The starting design was a 93-residue minibinder of four helices, modelled against the prophage maintenance system killer protein of Enterococcus.

Target sequence: MTIYLTAKDIIRTNAKVISRFSEGETIGVKEAHSLDMTIKQPSQAVFEKELYPTIYDKASILVINLVTKRPFHNGNKRTAFVAKITFLELNGYTTSFSQQEAIHFILDITVIDTPTT

Starting binder: SDFKKFFEDFFVDVLEFILKKKKRKKGSGKGKKISIKDAKKYIMDFFEIIPELIRKIRKKIKAKDEGDEEELEELEEEDDEIIKRLIEEYEKN

A model of the two together, with the target as the first chain:
């Protein structure tokens, strides 16, 4: 049985990601209808057949909606990232990308300012 | 795996936000530089959010299944004032 994220869960996610990185950024829901559609679409069915039958299909449409419909003033991509991982782990899927691997990946793709003065 | 690639693709987008913010603060337009300390803090902040959300959601599901309205109220009171205000604003629409 699939565990879905509610609008409250996504609002909590957005608020937490904004508080870490958003000095002076507007916080909150920009378009409540867009958020409502975002959280309802993963479970949608037509003629008793789910439009997004796999957990990965559901996670994908959740992310696509957050990124493209942008229901929040700020942090829509960051919210989508955290929400995807949260959704997958709630439904029994383990991410293959640990915290240490994520740090390593970031350091590999950026120029590191490590002076030897 | 496909999940690892997805993680990398979206994490590049998140990094572009950070680098854009730093670029605007400096006003230089120079390269994509972050410190090791900033990178670690950024990653740790994101990965700390996920288990907090999972814990709360699982507790809500259990409380709903058991009809435990006191627990549901306590879980909503755990939200900080900013989150409570944002939820109230959303629910008015």
């Amino acid at each position: 049985m699939t565990i879905y994220l509610t609008a409250k869960d996504i609002i909590r996610t957005n608020a937490k990601v904004i508080s870490r990185f958003s000095e002076g950024e507007t916080i909150g829901v920009k378009e409540a209808h867009s958020l409502d559609m975002t959280i309802k679409q993963p479970s949608q069915a037509v003629f008793e057949k789910e439009l997004y039958p796999t957990i990965y299909d559901k996670a994908s449409i959740l992310v696509i909606n957050l990124v493209t419909k942008r229901p929040f003033h700020n942090g829509n991509k960051r919210t989508a990232f955290v929400a995807k991982i949260t959704f997958l782990e709630l439904n029994g899927y383990t991410t293959s990308f640990s915290q240490q691997e994520a740090i390593h990946f970031i350091l590999d793709i950026t120029v590191i300012d490590t002076p030897t003065t | 795996s496909d999940f690892k690639k997805f993680f990398e693709d979206f994490f590049v987008d998140v990094l572009e936000f950070i680098l854009k913010k730093k670029k605007r603060k400096k006003g230089s337009g120079k390269g994509k530089k972050i410190s090791i300390k900033d990178a670690k803090k950024y990653i740790m902040d994101f990965f700390e959010i996920i288990p907090e959300l999972i814990r709360k959601i699982r507790k809500k599901i259990k409380a709903k299944d058991e009809g435990d309205e006191e627990e549901l109220e306590e879980l909503e009171e755990e939200d900080d004032e900013i989150i409570k205000r944002l939820i109230e604003e959303y629910e008015k629409n």

The binder's first two helices laid largely hydrophobic side chains against the target's Phe21, Phe81, Ile85, Ala102 and Ile106. Its fourth helix lay across the target's Ile11, while acidic binder residues paired with the target's Lys8, Arg12, Lys16 and Arg20. All structures and outcomes described here were computed, not measured. Each step added mutations to the best design so far, called the incumbent.

The first step combined V12K, E76R and I87L, and the variant's affinity was estimated to be close to the incumbent's. Leucine at binder position 87 touched the target's Lys8 and Ile11, as its isomer had. The binder's Arg76 gave up a salt bridge to that lysine, and position 12 stayed at the margin. The starting design was kept.

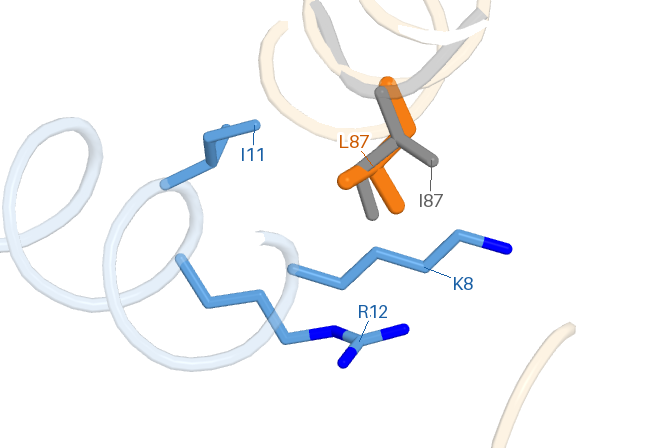
I87L beside the target's Lys8, Ile11 and Arg12, with the old side chain gray, the new one orange and target residues blue. These views use one predicted model apiece and draw its polar contacts as dashes; the text follows the consensus of the predictions, so the two can differ.

When K32R and I50L were introduced, the predicted verdict was no change. Binder position 32, in a loop, had no lasting partner in either form, and position 50 still rested on the target's Ile85. Both mutations preserved the side chain's character, and neither was carried forward.

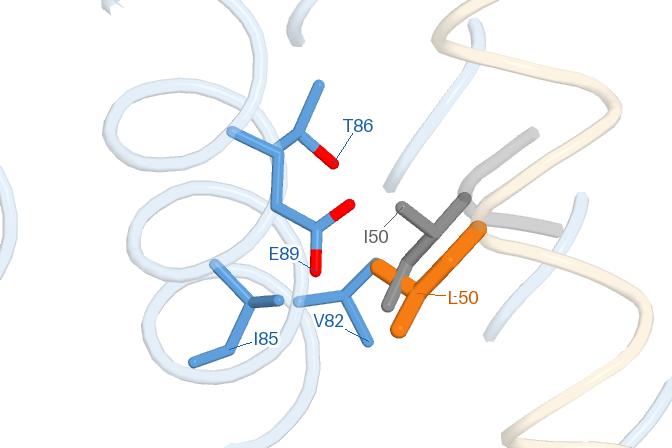
I50L among the target's Val82, Ile85, Thr86 and Glu89.

With E8K, E76S and L86F, the computed affinity fell, and the set was discarded. The binder's Lys8 still touched the target's Phe105 and added Ile109, the larger Phe86 additionally reached the target's Ala15, and Ser76 lost its salt bridge. That loss had been tolerated in the first step, so the reversed charge or the bulkier ring seemed the likelier cause.

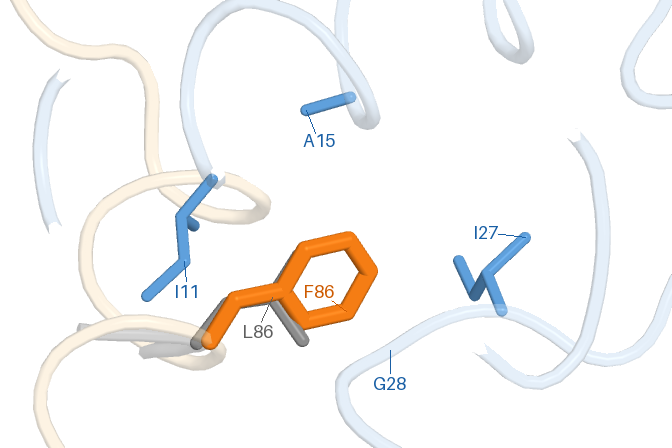
L86F with the target's Ile11, Ala15, Ile27 and Gly28.

For S35T, I43V and I54V, the prediction in short was better binding, and this variant became the incumbent. The binder's Val43 traded the target's Ile106 for Gln99 while keeping Ala102 and Ile103, and its Val54 traded the target's Glu89 for Thr86 while keeping Leu90. Position 35 remained unengaged. Valine is one carbon smaller than isoleucine and may have let the second helix seat better, although no mutation was isolated.

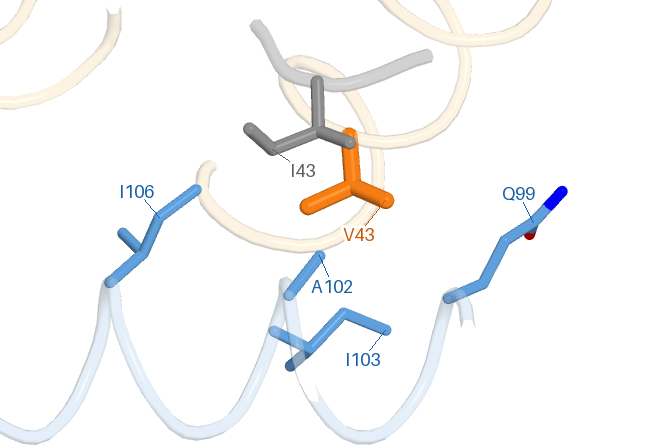
I43V with the target's Gln99, Ala102, Ile103 and Ile106.

F10V and F17Q yielded a binder predicted to grip the target more firmly, and both joined the incumbent. The binder's Phe10 had touched the target's Phe21, Arg78, Phe81 and Val82, whereas valine lay against Lys77 and Phe81. Glutamine at binder position 17 kept the target's Arg78 and exchanged Ser22 and Glu25 for Phe21. The binder's Phe6 and Phe7 gained contacts as its Phe3 lost some, suggesting that the first helix resettled once the two rings were gone.

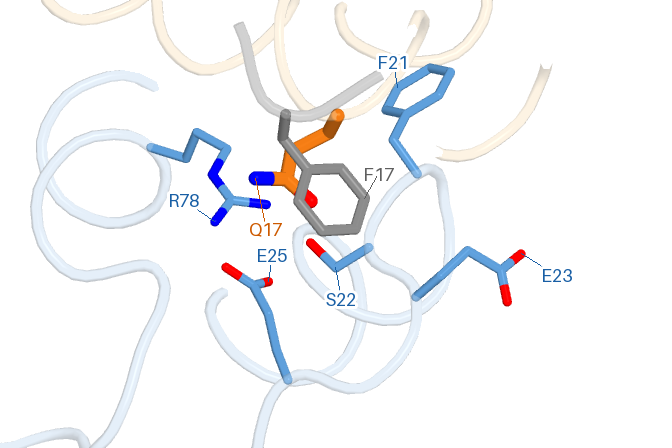
F17Q with the target's Phe21, Ser22, Glu23, Glu25 and Arg78, the old binder overlaid on the new pose.

Predicted affinity for K22R with L86A was classed as compromised, and the pair was dropped. The binder's Leu86 had covered the target's Ile11, Ile27 and Gly28, a patch that alanine only grazed. Lost hydrophobic packing was a plausible cause, though a contribution from position 22, which had no steady contact, could not be excluded.

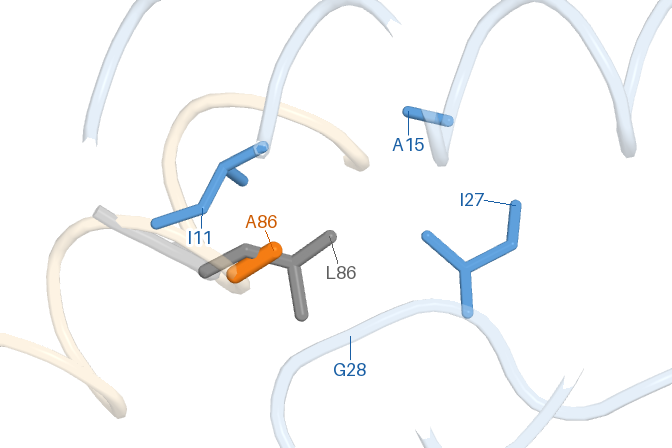
L86A with the target's Ile11, Ala15, Ile27 and Gly28.

The affinity of a variant carrying K22R and D80E was estimated to be lower than that of the incumbent, which stayed. Neither position engaged the target steadily before or after, so their contacts did not explain the result. The recurrence of K22R also cautioned against blaming the previous step on L86A alone.

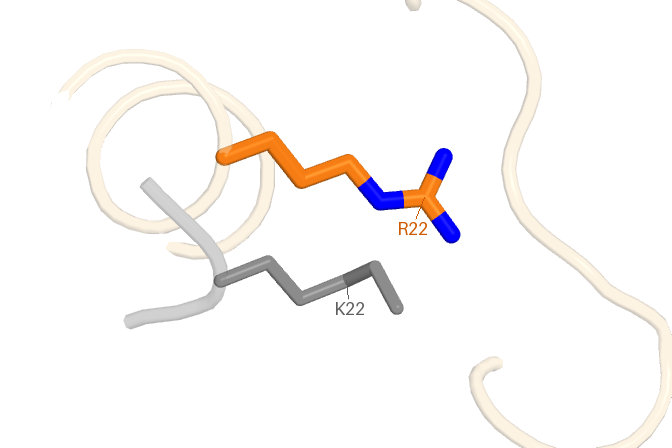
K22R, the old binder overlaid on the new pose, with no target residue near enough to draw.

When E8V and D13Y were introduced, the computed verdict was impairment, and neither was kept. The binder's Asp13 had formed a salt bridge with the target's Arg78, which a neutral tyrosine could not replace. The pose shifted, with the tyrosine meeting the target's Ile103 and the valine leaving its Phe105. The charge pair may have helped to position the first helix.

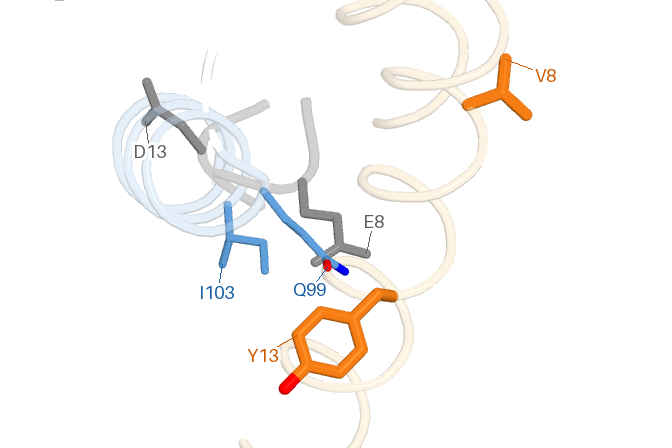
D13Y and E8V with the target's Gln99 and Ile103, the old binder overlaid on the new pose.

With V10E, Y42A and D80E, the modelled affinity fell steeply, and the incumbent stood. Glutamate at binder position 10 lost valine's contact with the target's Lys77 and scarcely reached Phe81. The binder's Ala42 all but lost the target's Phe21, and position 80 stayed unengaged. Either a charge at a hydrophobic site or the missing aromatic ring could have been costly.

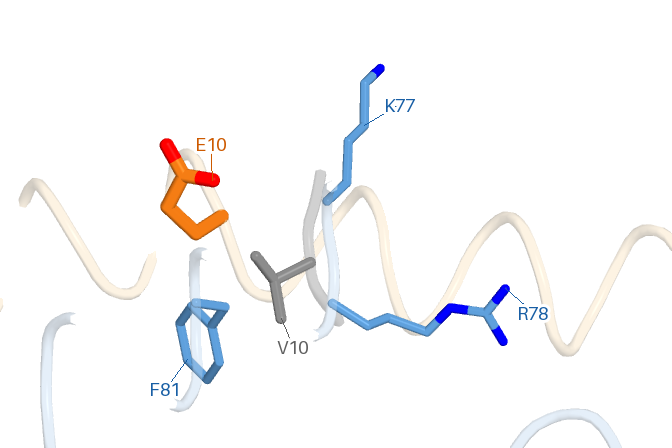
V10E with the target's Lys77, Arg78 and Phe81.

For Y42A and D80E alone, the forecast was likely no change, and the pair was not adopted. Alanine again only brushed the target's Phe21, so the tyrosine appeared dispensable. This comparison assigned the preceding large loss to V10E, probably because a carboxylate is costly to strip of water beside the target's Phe81. It also pointed to K22R as the liability in its earlier pairing with D80E.

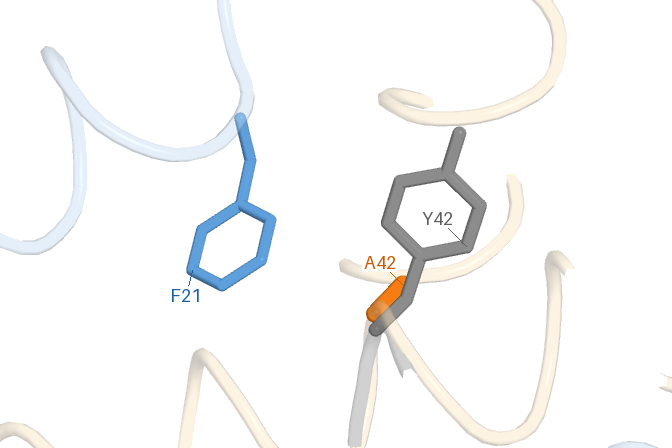
Y42A beside the target's Phe21.

K40M and I83V yielded a binder expected to grip far less firmly, and it was set aside. The binder's Met40 touched the target's Ile103 as lysine had, while its Val83 kept the target's Arg12 but lost Ala15. Elsewhere, the binder's Phe11 came away from the target's Phe81 and Ala102. Shortening position 83 may have loosened the fourth helix, but the local changes hardly explained so large a loss.

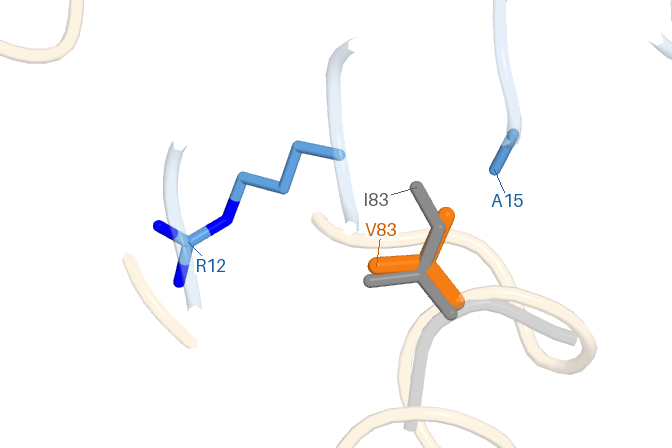
I83V with the target's Arg12 and Ala15.

For F11L, V14N and I18E, computed affinity was classed as compromised, and the incumbent remained. The binder's Phe11 had nestled among the target's Phe81, Ala102, Phe105 and Ile106, and its Val14 against the target's Arg78. In a shifted pose, all three new side chains met the target's Ile103 instead. A smaller, more polar helix face apparently could not hold the original seat.

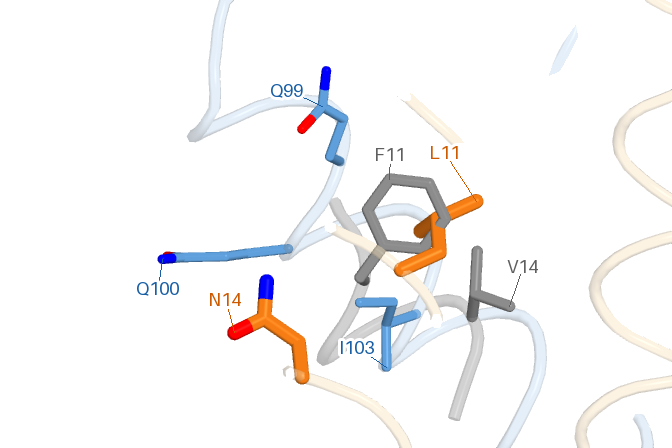
F11L and V14N with the target's Gln99, Gln100 and Ile103, the old binder overlaid on the new pose.

The affinity of the K4Y and I61Q variant was estimated to be near the incumbent's, so it was not retained. Binder position 4 had no steady partner as lysine or tyrosine. At position 61, isoleucine's packing on the target's Ile3 gave way to a glancing approach to Met1 and Ile3, suggesting that this edge contributed little.

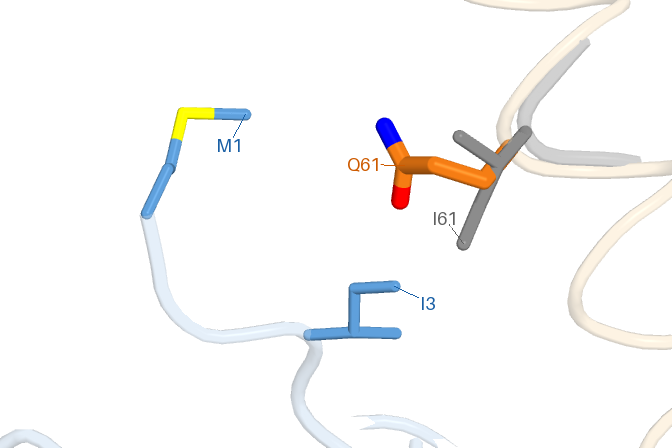
I61Q with the target's Met1 and Ile3.

When I61Q, I82E and L86A were introduced, the predicted verdict was impairment, and the set was rejected. The binder's Glu82 brought a charge against the target's hydrophobic Ile27, while its Ala86 again fell short of the patch leucine had covered. Since I61Q had just been tolerated, the fourth-helix mutations were the likelier cause.

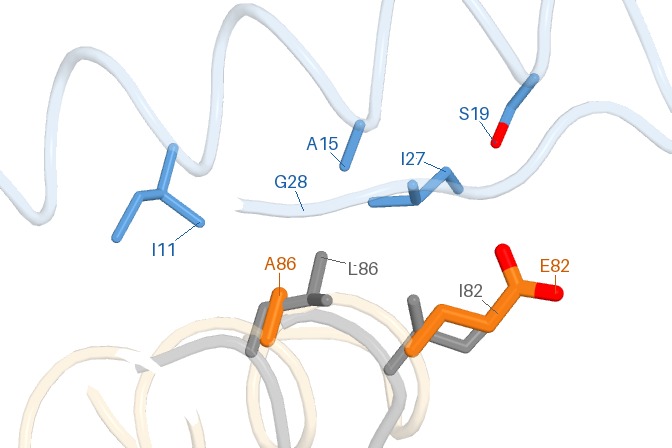
L86A and I82E with the target's Ile11, Ala15, Ser19, Ile27 and Gly28.

With K40H, D45E and E76N, the modelled affinity stayed about where it was, and the incumbent was kept. The binder's His40 preserved contact with the target's Ile103, and its Glu45 preserved a backbone hydrogen bond with the target's Arg20. Asparagine at position 76 forfeited salt bridges to the target's Lys8 and Arg12, again implying that they were expendable.

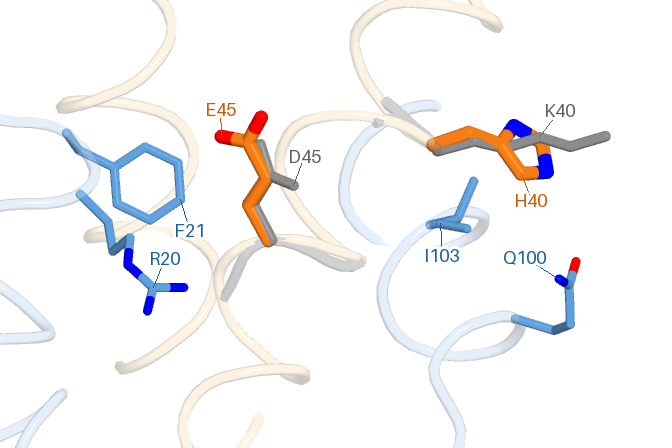
D45E and K40H with the target's Arg20, Phe21, Gln100 and Ile103.

For F7L, E8D and Q17E, the prediction was likely worse binding, and none was carried forward. The binder's Phe7 had lain against the target's Phe81, Phe97, Glu101 and Ala102, whereas leucine merely skimmed Lys84. The binder's shorter Asp8 hardly reached the target's Phe105. Its Glu17 gained a salt bridge with the target's Arg78, which seemingly did not repay the lost packing.

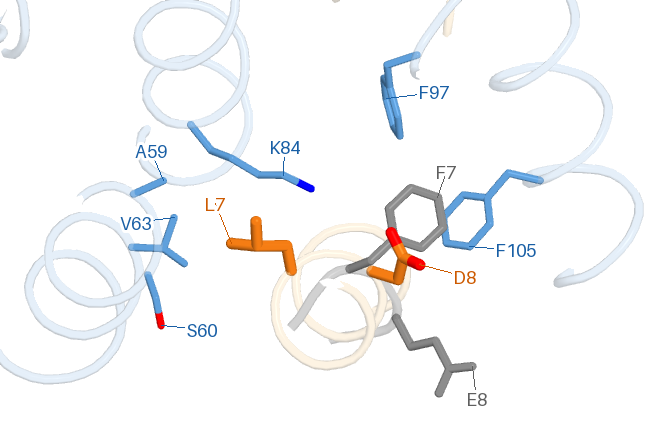
F7L and E8D with the target's Ala59, Ser60, Val63, Lys84, Phe97 and Phe105, the old binder overlaid on the new pose.

The best design was therefore that of the fifth step, carrying F10V, F17Q, S35T, I43V and I54V. It was predicted to bind better than the start, through a confidently modelled interface.

Final binder: SDFKKFFEDVFVDVLEQILKKKKRKKGSGKGKKITIKDAKKYVMDFFEIIPELVRKIRKKIKAKDEGDEEELEELEEEDDEIIKRLIEEYEKN

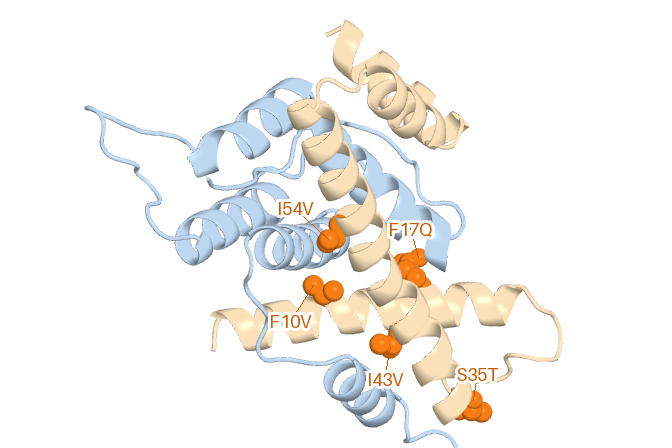
The final complex, with the target pale blue, the binder pale orange and the side chains that differ from the start as orange spheres.

Overall, the predictions favored a binder that covered the target's Phe81 and Ala102 region with aromatic rings interspersed with small hydrophobic side chains. The binder's Phe7 and Phe11 appeared central, joined by the untested Phe6, Phe46 and Phe47. Valines at binder positions 10, 43 and 54 and glutamine at 17 were favored in combination, with Asp13 facing the target's Arg78. On the target's Ile11, Ala15 and Ile27 patch, the predictions favored full-sized aliphatic residues, namely the binder's Ile82, Ile83 and Leu86.

The clearest thing to avoid was glutamate at binder position 10. On the less certain evidence of grouped mutations, the predictions also disfavored leucine at 7 or 11, tyrosine at 13, shorter side chains at 83 or 86, phenylalanine at 86, replacement of the binder's Glu8, and the unexplained K22R. Binder positions 4, 42, 61 and 76 tolerated substantial change, and well-fitted hydrophobic packing generally seemed to matter more to predicted binding than peripheral salt bridges.